The target is an XRE family transcriptional regulator from Deinococcus.

Target sequence: MSVAIRLTLKEFLEAHHLRVSQVETTAREKLGLPLGKNTLYRMMSKDRIEKIDLVAVNSVLESLSELVGRDVQLGEILEFRRGERQ

Starting minibinder: GNVTITAIPSPELPHVYDVVIVRVEGREYIARRLPGAPIMTIHVRVSREAVDAVVRAFRETFPPSVEVDINVDYDEDSGDYDVYVEVYPKEN

Predicted starting complex, target first:
Amino acid sequence: MSVAIRLTLKEFLEAHHLRVSQVETTAREKLGLPLGKNTLYRMMSKDRIEKIDLVAVNSVLESLSELVGRDVQLGEILEFRRGERQ
Amino acid sequence: GNVTITAIPSPELPHVYDVVIVRVEGREYIARRLPGAPIMTIHVRVSREAVDAVVRAFRETFPPSVEVDINVDYDEDSGDYDVYVEVYPKEN
Repeated sequence: MSVAIRLTLKEFLEAHHLRVSQVETTAREKLGLPLGKNTLYRMMSKDRIEKIDLVAVNSVLESLSELVGRDVQLGEILEFRRGERQ
Repeated sequence: GNVTITAIPSPELPHVYDVVIVRVEGREYIARRLPGAPIMTIHVRVSREAVDAVVRAFRETFPPSVEVDINVDYDEDSGDYDVYVEVYPKEN
């Protein structure tokens, strides 16, 4: 059995009607955190994560929390999947 | 290169699309809208030669009532370009 971890950031943004530009602007302009559009898009597009940038994850979580008005937990943008590994 | 985009509108929401299918360089990319969400994100990976055609195809596929935000990023590992597209209704 194998476990694959993926970010579900894409689904989170879509469910909350958020655009990548809003997350980037919130991070950089409101919160002073390091985050760019290309990083966000890469985090949204990976089917499988082998490495994760914790600075980027923190920037995303803080920015999402600001945008939705509550603490967004890592588990809301992370998924553990089993049985898809060859 | 030859780029084909098929955008299937939502029967329920104006200016919203349920499915977008992109065919380019012998590959097919399918994006499906999350139920309840007006925004859709599409990701394709193409050679340098196809980038302009993909960007143009996306801009030409959707009516003026729809915002099409496009971001292009070079991927060093593959030597190809990632094209990320957000599609959503324009605000009034």

All structures and binding outcomes here were predicted by computation, and none was measured.

## Candidate 1

The first mutation was A to E at position 31, in strand 3 of a binder with no reliable docking pose. The affinity prediction was an improvement over the start, making this the current lead. E31 formed a salt bridge with target K10 while lying near the similarly charged target E14. A long, charged side chain probably offered this helix an anchor that alanine could not.

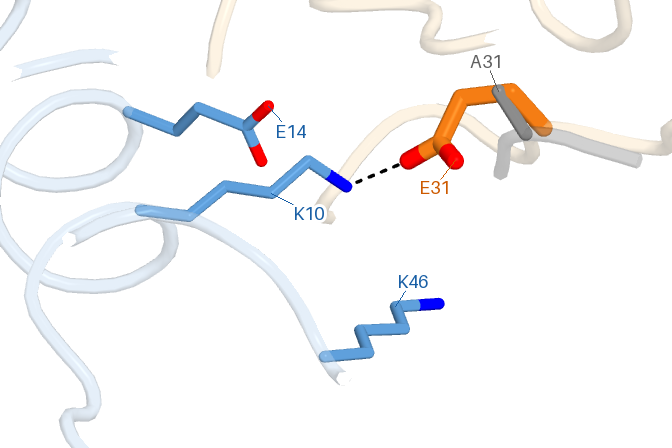
A to E at position 31 beside target K10, E14 and K46, with the old side chain gray, the new one orange and target residues blue. Only one of the repeated predictions is pictured each time, with dashes for its possible hydrogen bonds; the text follows the consensus of the predictions, so the two can differ.

## Candidate 2

Next came E to P at position 86, in strand 6. The glutamate had rested against target R19, V20 and Y41, hydrogen bonding to Y41 and the V20 backbone. The change greatly weakened the predicted interaction and was dropped. No reliable pose remained. Proline cannot make those side-chain bonds and probably distorted the strand.

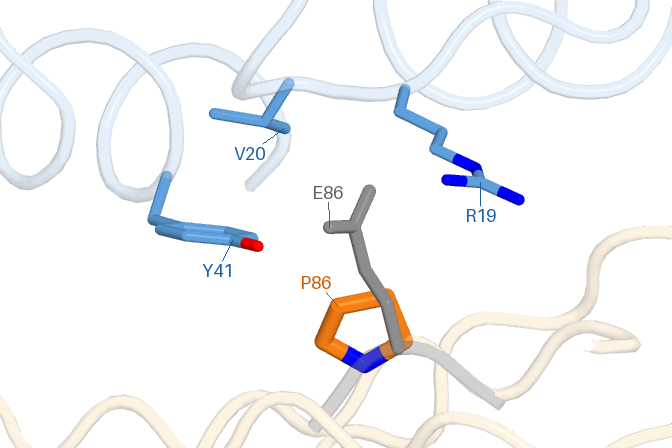
E to P at position 86, with target R19, V20 and Y41.

## Candidate 3

The same glutamate, bonded to target V20 and Y41, was changed again: E to Q at position 86. Given this mutation, the model expected improved binding, and it became the current lead. Q86 kept the V20 backbone bond and the packing on V20 and Y41, while binder T41 gained contact with target Y41 and binder D69 paired with target K37. An amide can donate and accept hydrogen bonds, and probably tolerated partial burial better than a charge.

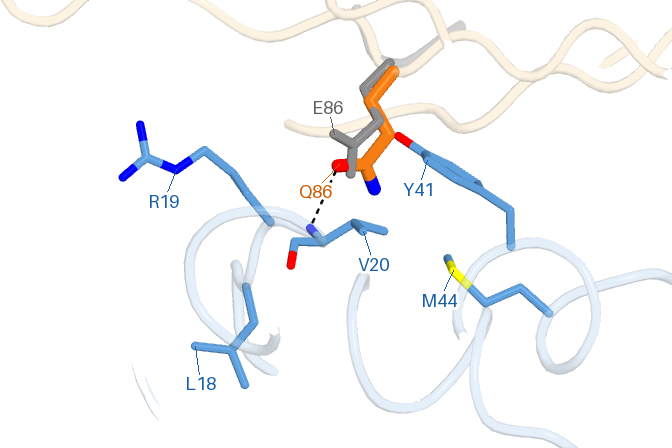
E to Q at position 86, with target R19, V20, Y41 and M44.

## Candidate 4

This candidate combined I to F at position 39, V to Y at 72, D to E at 73 and Y to K at 88. I39 had packed against the target's H17–R19 loop, V72 had grazed target N38, D73 had touched N38 and paired with target R42, and Y88 had leaned on R19. This form was predicted to perform far worse than the current lead and was discarded. It had no dependable pose. Crowding at the loop or lysine repelling R19 could have contributed, but neither was tested alone.

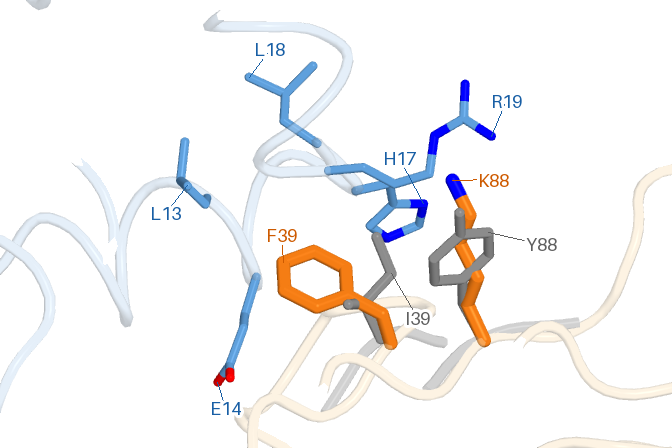
I to F at position 39 and Y to K at 88, laid onto the earlier pose near target H17, L18 and R19.

## Candidate 5

The mutations were T to Y at position 41, in strand 4, and Y to A at 88. T41 had touched target Y41 and M44 and made a backbone hydrogen bond to target E14; Y88 had lain against target R19. In the computed assessment, the binder outperformed the current lead and replaced it. Binder Y41 packed among target K10, L13, E14, V20, Y41 and M44, adding hydrogen bonds to the L18 and V20 backbone, while A88 only brushed R19. A ring filling a largely hydrophobic pocket, with its hydroxyl satisfied, seemed the likelier cause, though the mutations were not separated.

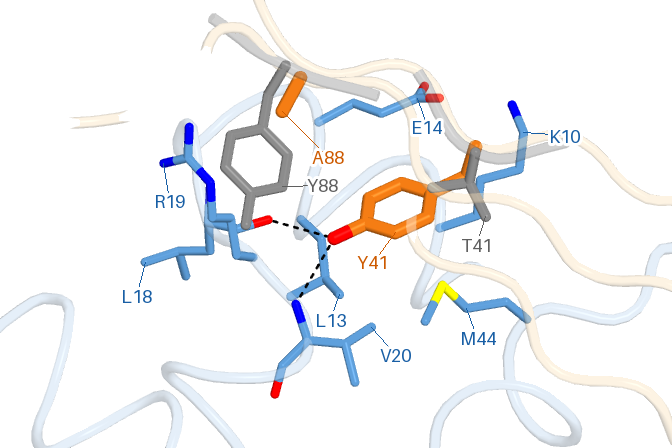
T to Y at position 41 and Y to A at 88, with target L13, E14, R19, V20 and M44.

## Candidate 6

P to D at position 64 altered a loop residue with no lasting target contact. Predicted affinity declined, so the current lead stayed. D64 made no lasting contact either, leaving the interface with no explanation to offer. Proline may have been stiffening the loop.

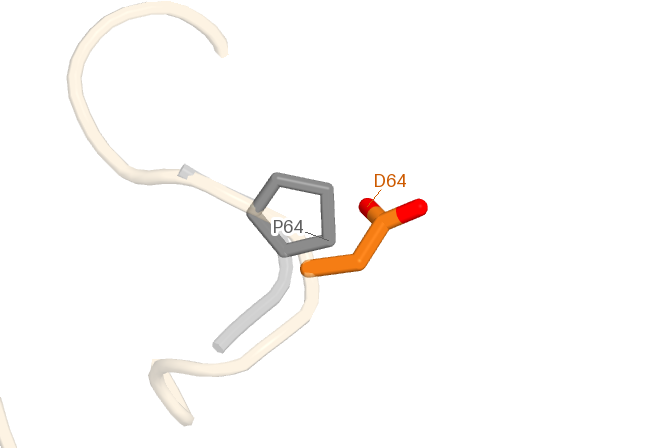
P to D at position 64, with no target residue close enough to draw.

## Candidate 7

E to Q at position 31 came with Q to W at 86. E31 had paired with target K10 and K46; Q86 had touched target R19 and Y41 and bonded to the V20 backbone. Together they sharply weakened the modelled interaction and were rejected. Q31 made just a hydrogen bond to K10, and W86 touched R19 but lost V20 and Y41. Either loss could have mattered.

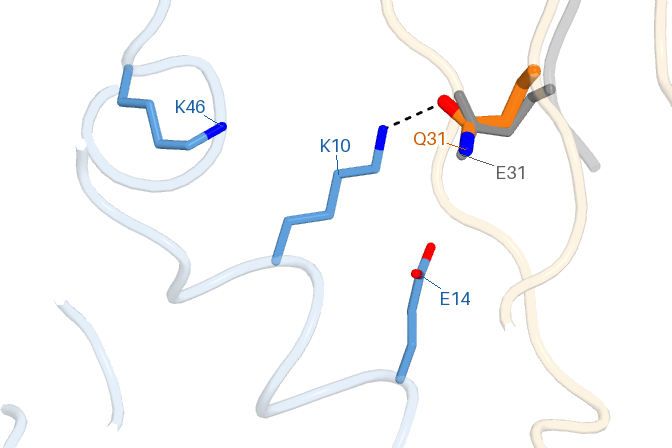
E to Q at position 31, with target K10, E14 and K46.

## Candidate 8

R to H at position 45, in strand 4, replaced a salt-bridge partner of target D47. The model expected diminished binding, and arginine was retained. H45 found no steady partner, and binder Y41 lost its backbone bond to target E14. Histidine was probably too short and too weakly charged to substitute.

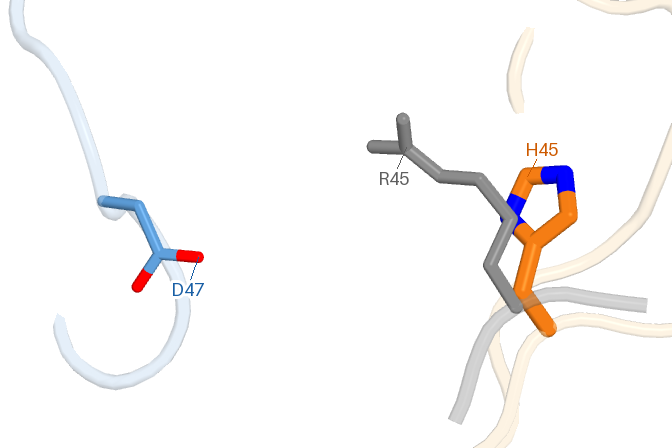
R to H at position 45, with target D47.

## Candidate 9

The mutations were I to F at position 30, Y to W at 41, A to G at 88 and K to R at 90. Binder Y41 had filled the pocket, A88 and K90 had skimmed target R19, and I30 had no regular contact. Against the target, this form was predicted to do far worse than the current lead and was set aside. No convincing pose emerged. Tryptophan is bulkier and lacks tyrosine's hydroxyl, but glycine loosening strand 6 was another possibility.

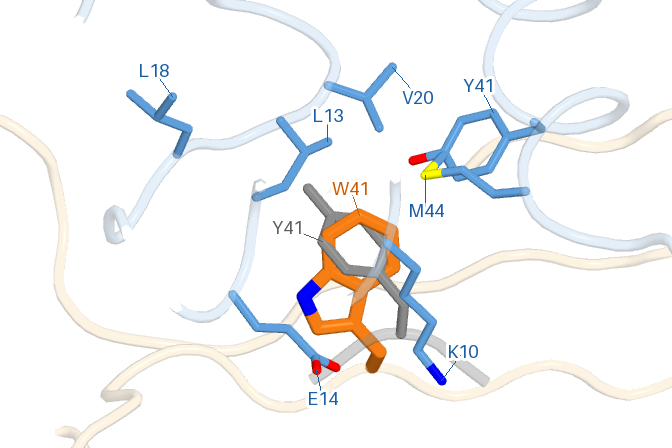
Y to W at position 41, with target L13, L18, V20, Y41 and M44.

## Candidate 10

Q to A at position 86 accompanied E to D at 91. Q86 had contacted target R19, V20 and Y41, and E91, in the terminal loop, had formed a salt bridge with R19. The modelled binder badly underperformed the current lead and was not kept. A86 scarcely reached target Y41, and D91 lost steady contact. Both replacements were probably too short, though their shares of the loss were unclear.

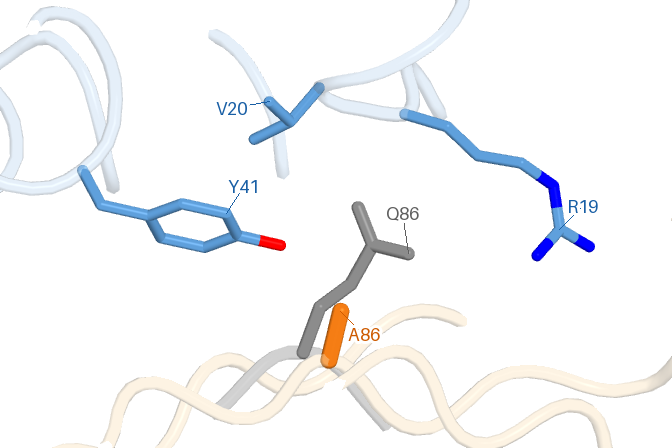
Q to A at position 86, with target R19, V20 and Y41.

## Candidate 11

This candidate carried I to Q at position 30 and G to K at 36. I30 had no steady target contact, while the G36 loop backbone had hydrogen bonded to target H17. The affinity forecast was a decline, and neither mutation was kept. K36 preserved that bond and Q30 stayed off the interface, so contacts explained little. The binder's own fold may have suffered.

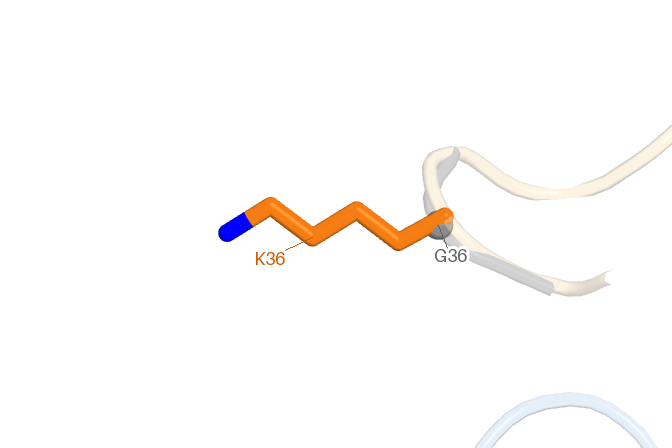
G to K at position 36, with no target residue close enough to draw.

## Candidate 12

The mutations were Y to L at position 29, P to D at 38, E to D at 67 and N to V at 71. Y29 had been off the interface, P38 had touched target H17, and E67 had paired with target R19. N71, in strand 5, had bonded to target N38 and packed on N38 and Y41. The set strengthened the predicted interaction and became the current lead. D38 hydrogen bonded to H17, D67 kept the salt bridge, V71 packed against target K37 and Y41, and L29 stayed clear. Valine suits both a strand and a nonpolar contact, but no mutation could be credited individually.

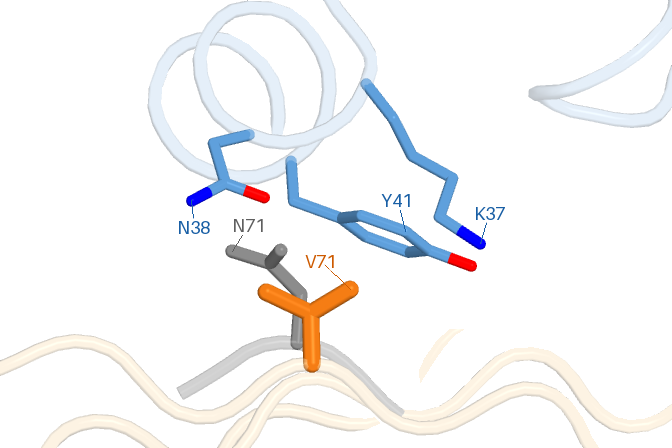
N to V at position 71, with target K37, N38 and Y41.

## Candidate 13

V to A at position 19, in strand 2, and E to K at 49, in helix 1, changed binder residues without persistent target contacts. Binding was expected to be essentially unaltered, and the current lead stood. Neither replacement engaged the target, which probably explained the tolerance.

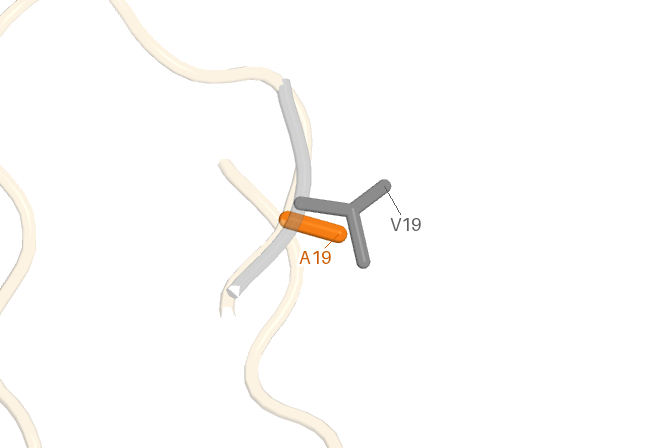
V to A at position 19, with no target residue close enough to draw.

## Candidate 14

D to W at position 69, in strand 5, replaced a residue that had paired with target K37 and hydrogen bonded to target Y41. This form performed far worse than the current lead in the prediction and was dropped. W69 merely packed on K37, while binder V71 lost K37 and Q86 lost target Y41. The large ring apparently sacrificed the polar bonds and disturbed its neighbors.

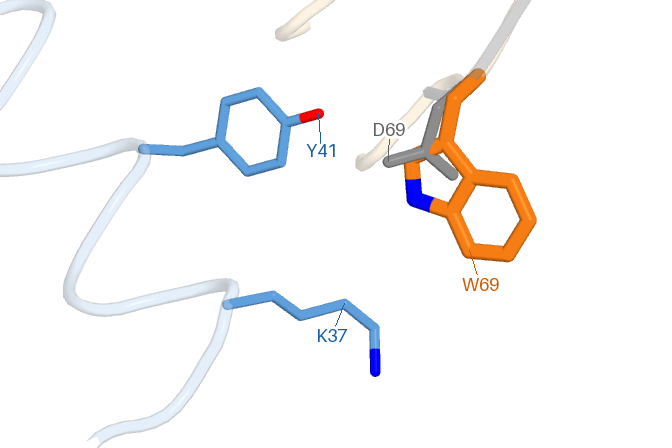
D to W at position 69, with target K37 and Y41.

## Candidate 15

Y to T at position 41 and V to N at 71 restored starting residues. The tyrosine had occupied the pocket, and the valine had touched target K37 and Y41. Assessed computationally, the binder fell far short of the current lead and was rejected. T41 still reached target K10, E14, Y41 and M44 but lost L13, L18 and V20, while N71 traded K37 for a bond to target N38. An underfilled pocket was the likeliest cause, though position 71 may have contributed.

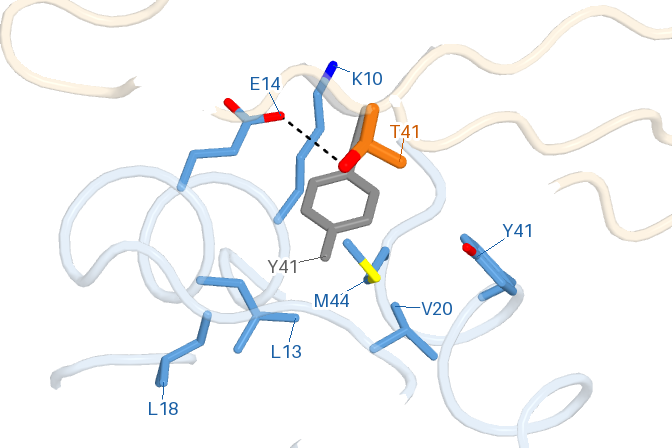
Y to T at position 41, with target L13, L18, V20, Y41 and M44.

## Candidate 16

This candidate combined A to N at position 37, D to L at 69, Q to F at 86 and E to D at 91. On the target, A37 had touched E14, D69 had bonded to K37 and Y41, Q86 to the V20 backbone, and E91 to R19. Predicted affinity fell steeply, so the current lead remained. No trustworthy pose was found. Leucine and phenylalanine could not supply the polar bonds they replaced, a plausible but unisolated cause.

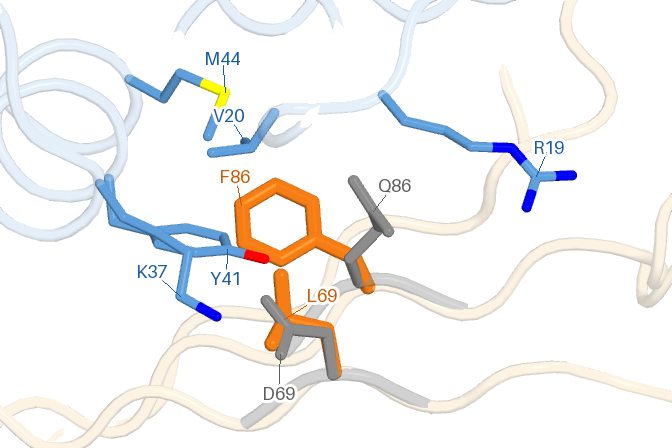
Q to F at position 86 and D to L at 69, laid onto the earlier pose near target V20, K37 and Y41.

## Candidate 17

E to K at position 31 reversed a charge that had paired with target K10 and sat near target E14. It left the predicted interaction about the same and was not adopted. K31 paired with E14 and sat near K10 instead. Either charge apparently found one partner and one repulsive neighbor.

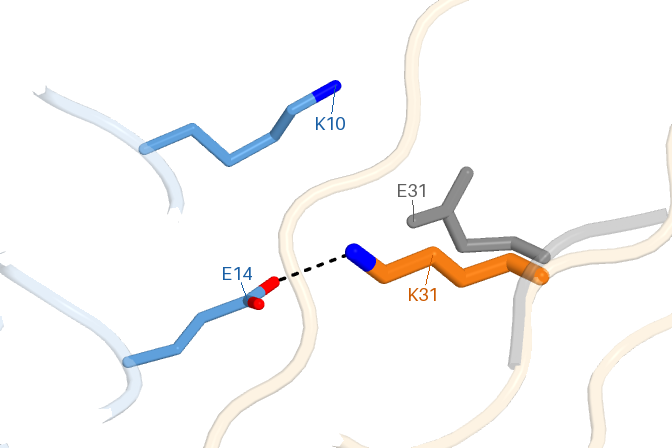
E to K at position 31, with target K10 and E14.

## Candidate 18

E to R at position 91 replaced a residue that had both packed and formed a salt bridge with target R19. The model expected much the same binding, so glutamate stayed. R91 still packed on R19 despite their like charges, suggesting that reach mattered more than charge here.

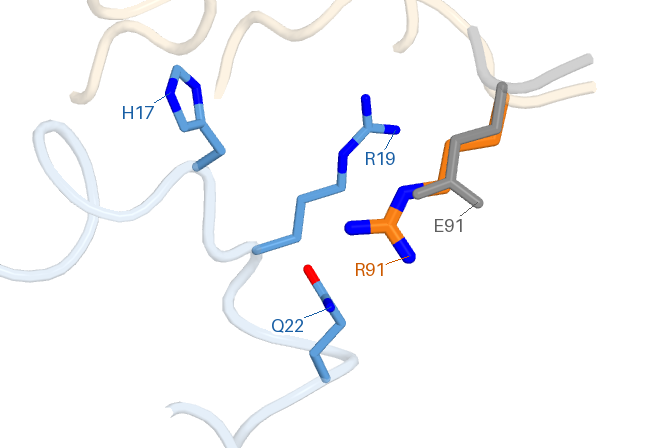
E to R at position 91, with target H17, R19 and Q22.

## What the predictions favor

The best design was candidate 12, with a confidently modelled interface and far better predicted binding than the start. It carried L29, E31, D38, Y41, D67, V71, Q86 and A88.

Final sequence: GNVTITAIPSPELPHVYDVVIVRVEGRELIERRLPGADIMYIHVRVSREAVDAVVRAFRETFPPSVDVDIVVDYDEDSGDYDVYVQVAPKEN

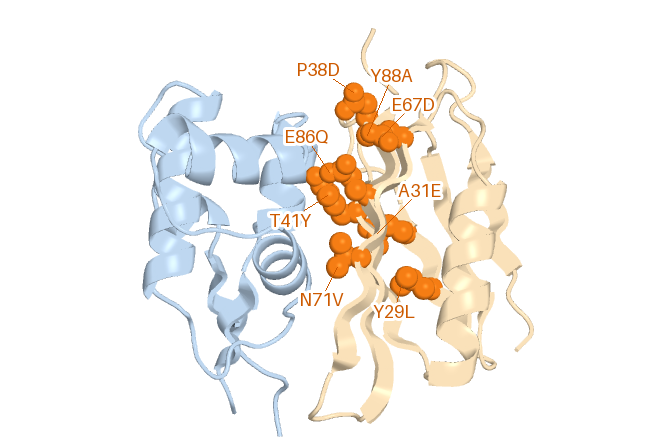
The final complex, with the target pale blue, the binder pale orange and side chains that differ from the start as orange spheres.

The predictions favored tyrosine at binder position 41, filling the pocket around target L13, V20, Y41 and M44 and bonding to the backbone there. Beside it, they favored glutamine at 86 for the target's V20 backbone and aspartate at 69 for target K37 and Y41. Position 31 accepted a long side chain of either charge, as did 91. Arginine was preferred to histidine at 45, although its bridge to target D47 was not evident in the final model.

The remaining contacts were never tested singly. Binder D38, I39 and D67 engaged the target's H17–R19 loop, L34 and A37 covered target E14, and V71, D73 and Y84 lay along the target helix from K37 to S45.

The clearest things to avoid were proline at 86, tryptophan at 69 and replacing the loop proline at 64 with aspartate. Threonine or tryptophan at 41, and alanine or aromatics at 86, were also disfavored, though only in combination with other mutations.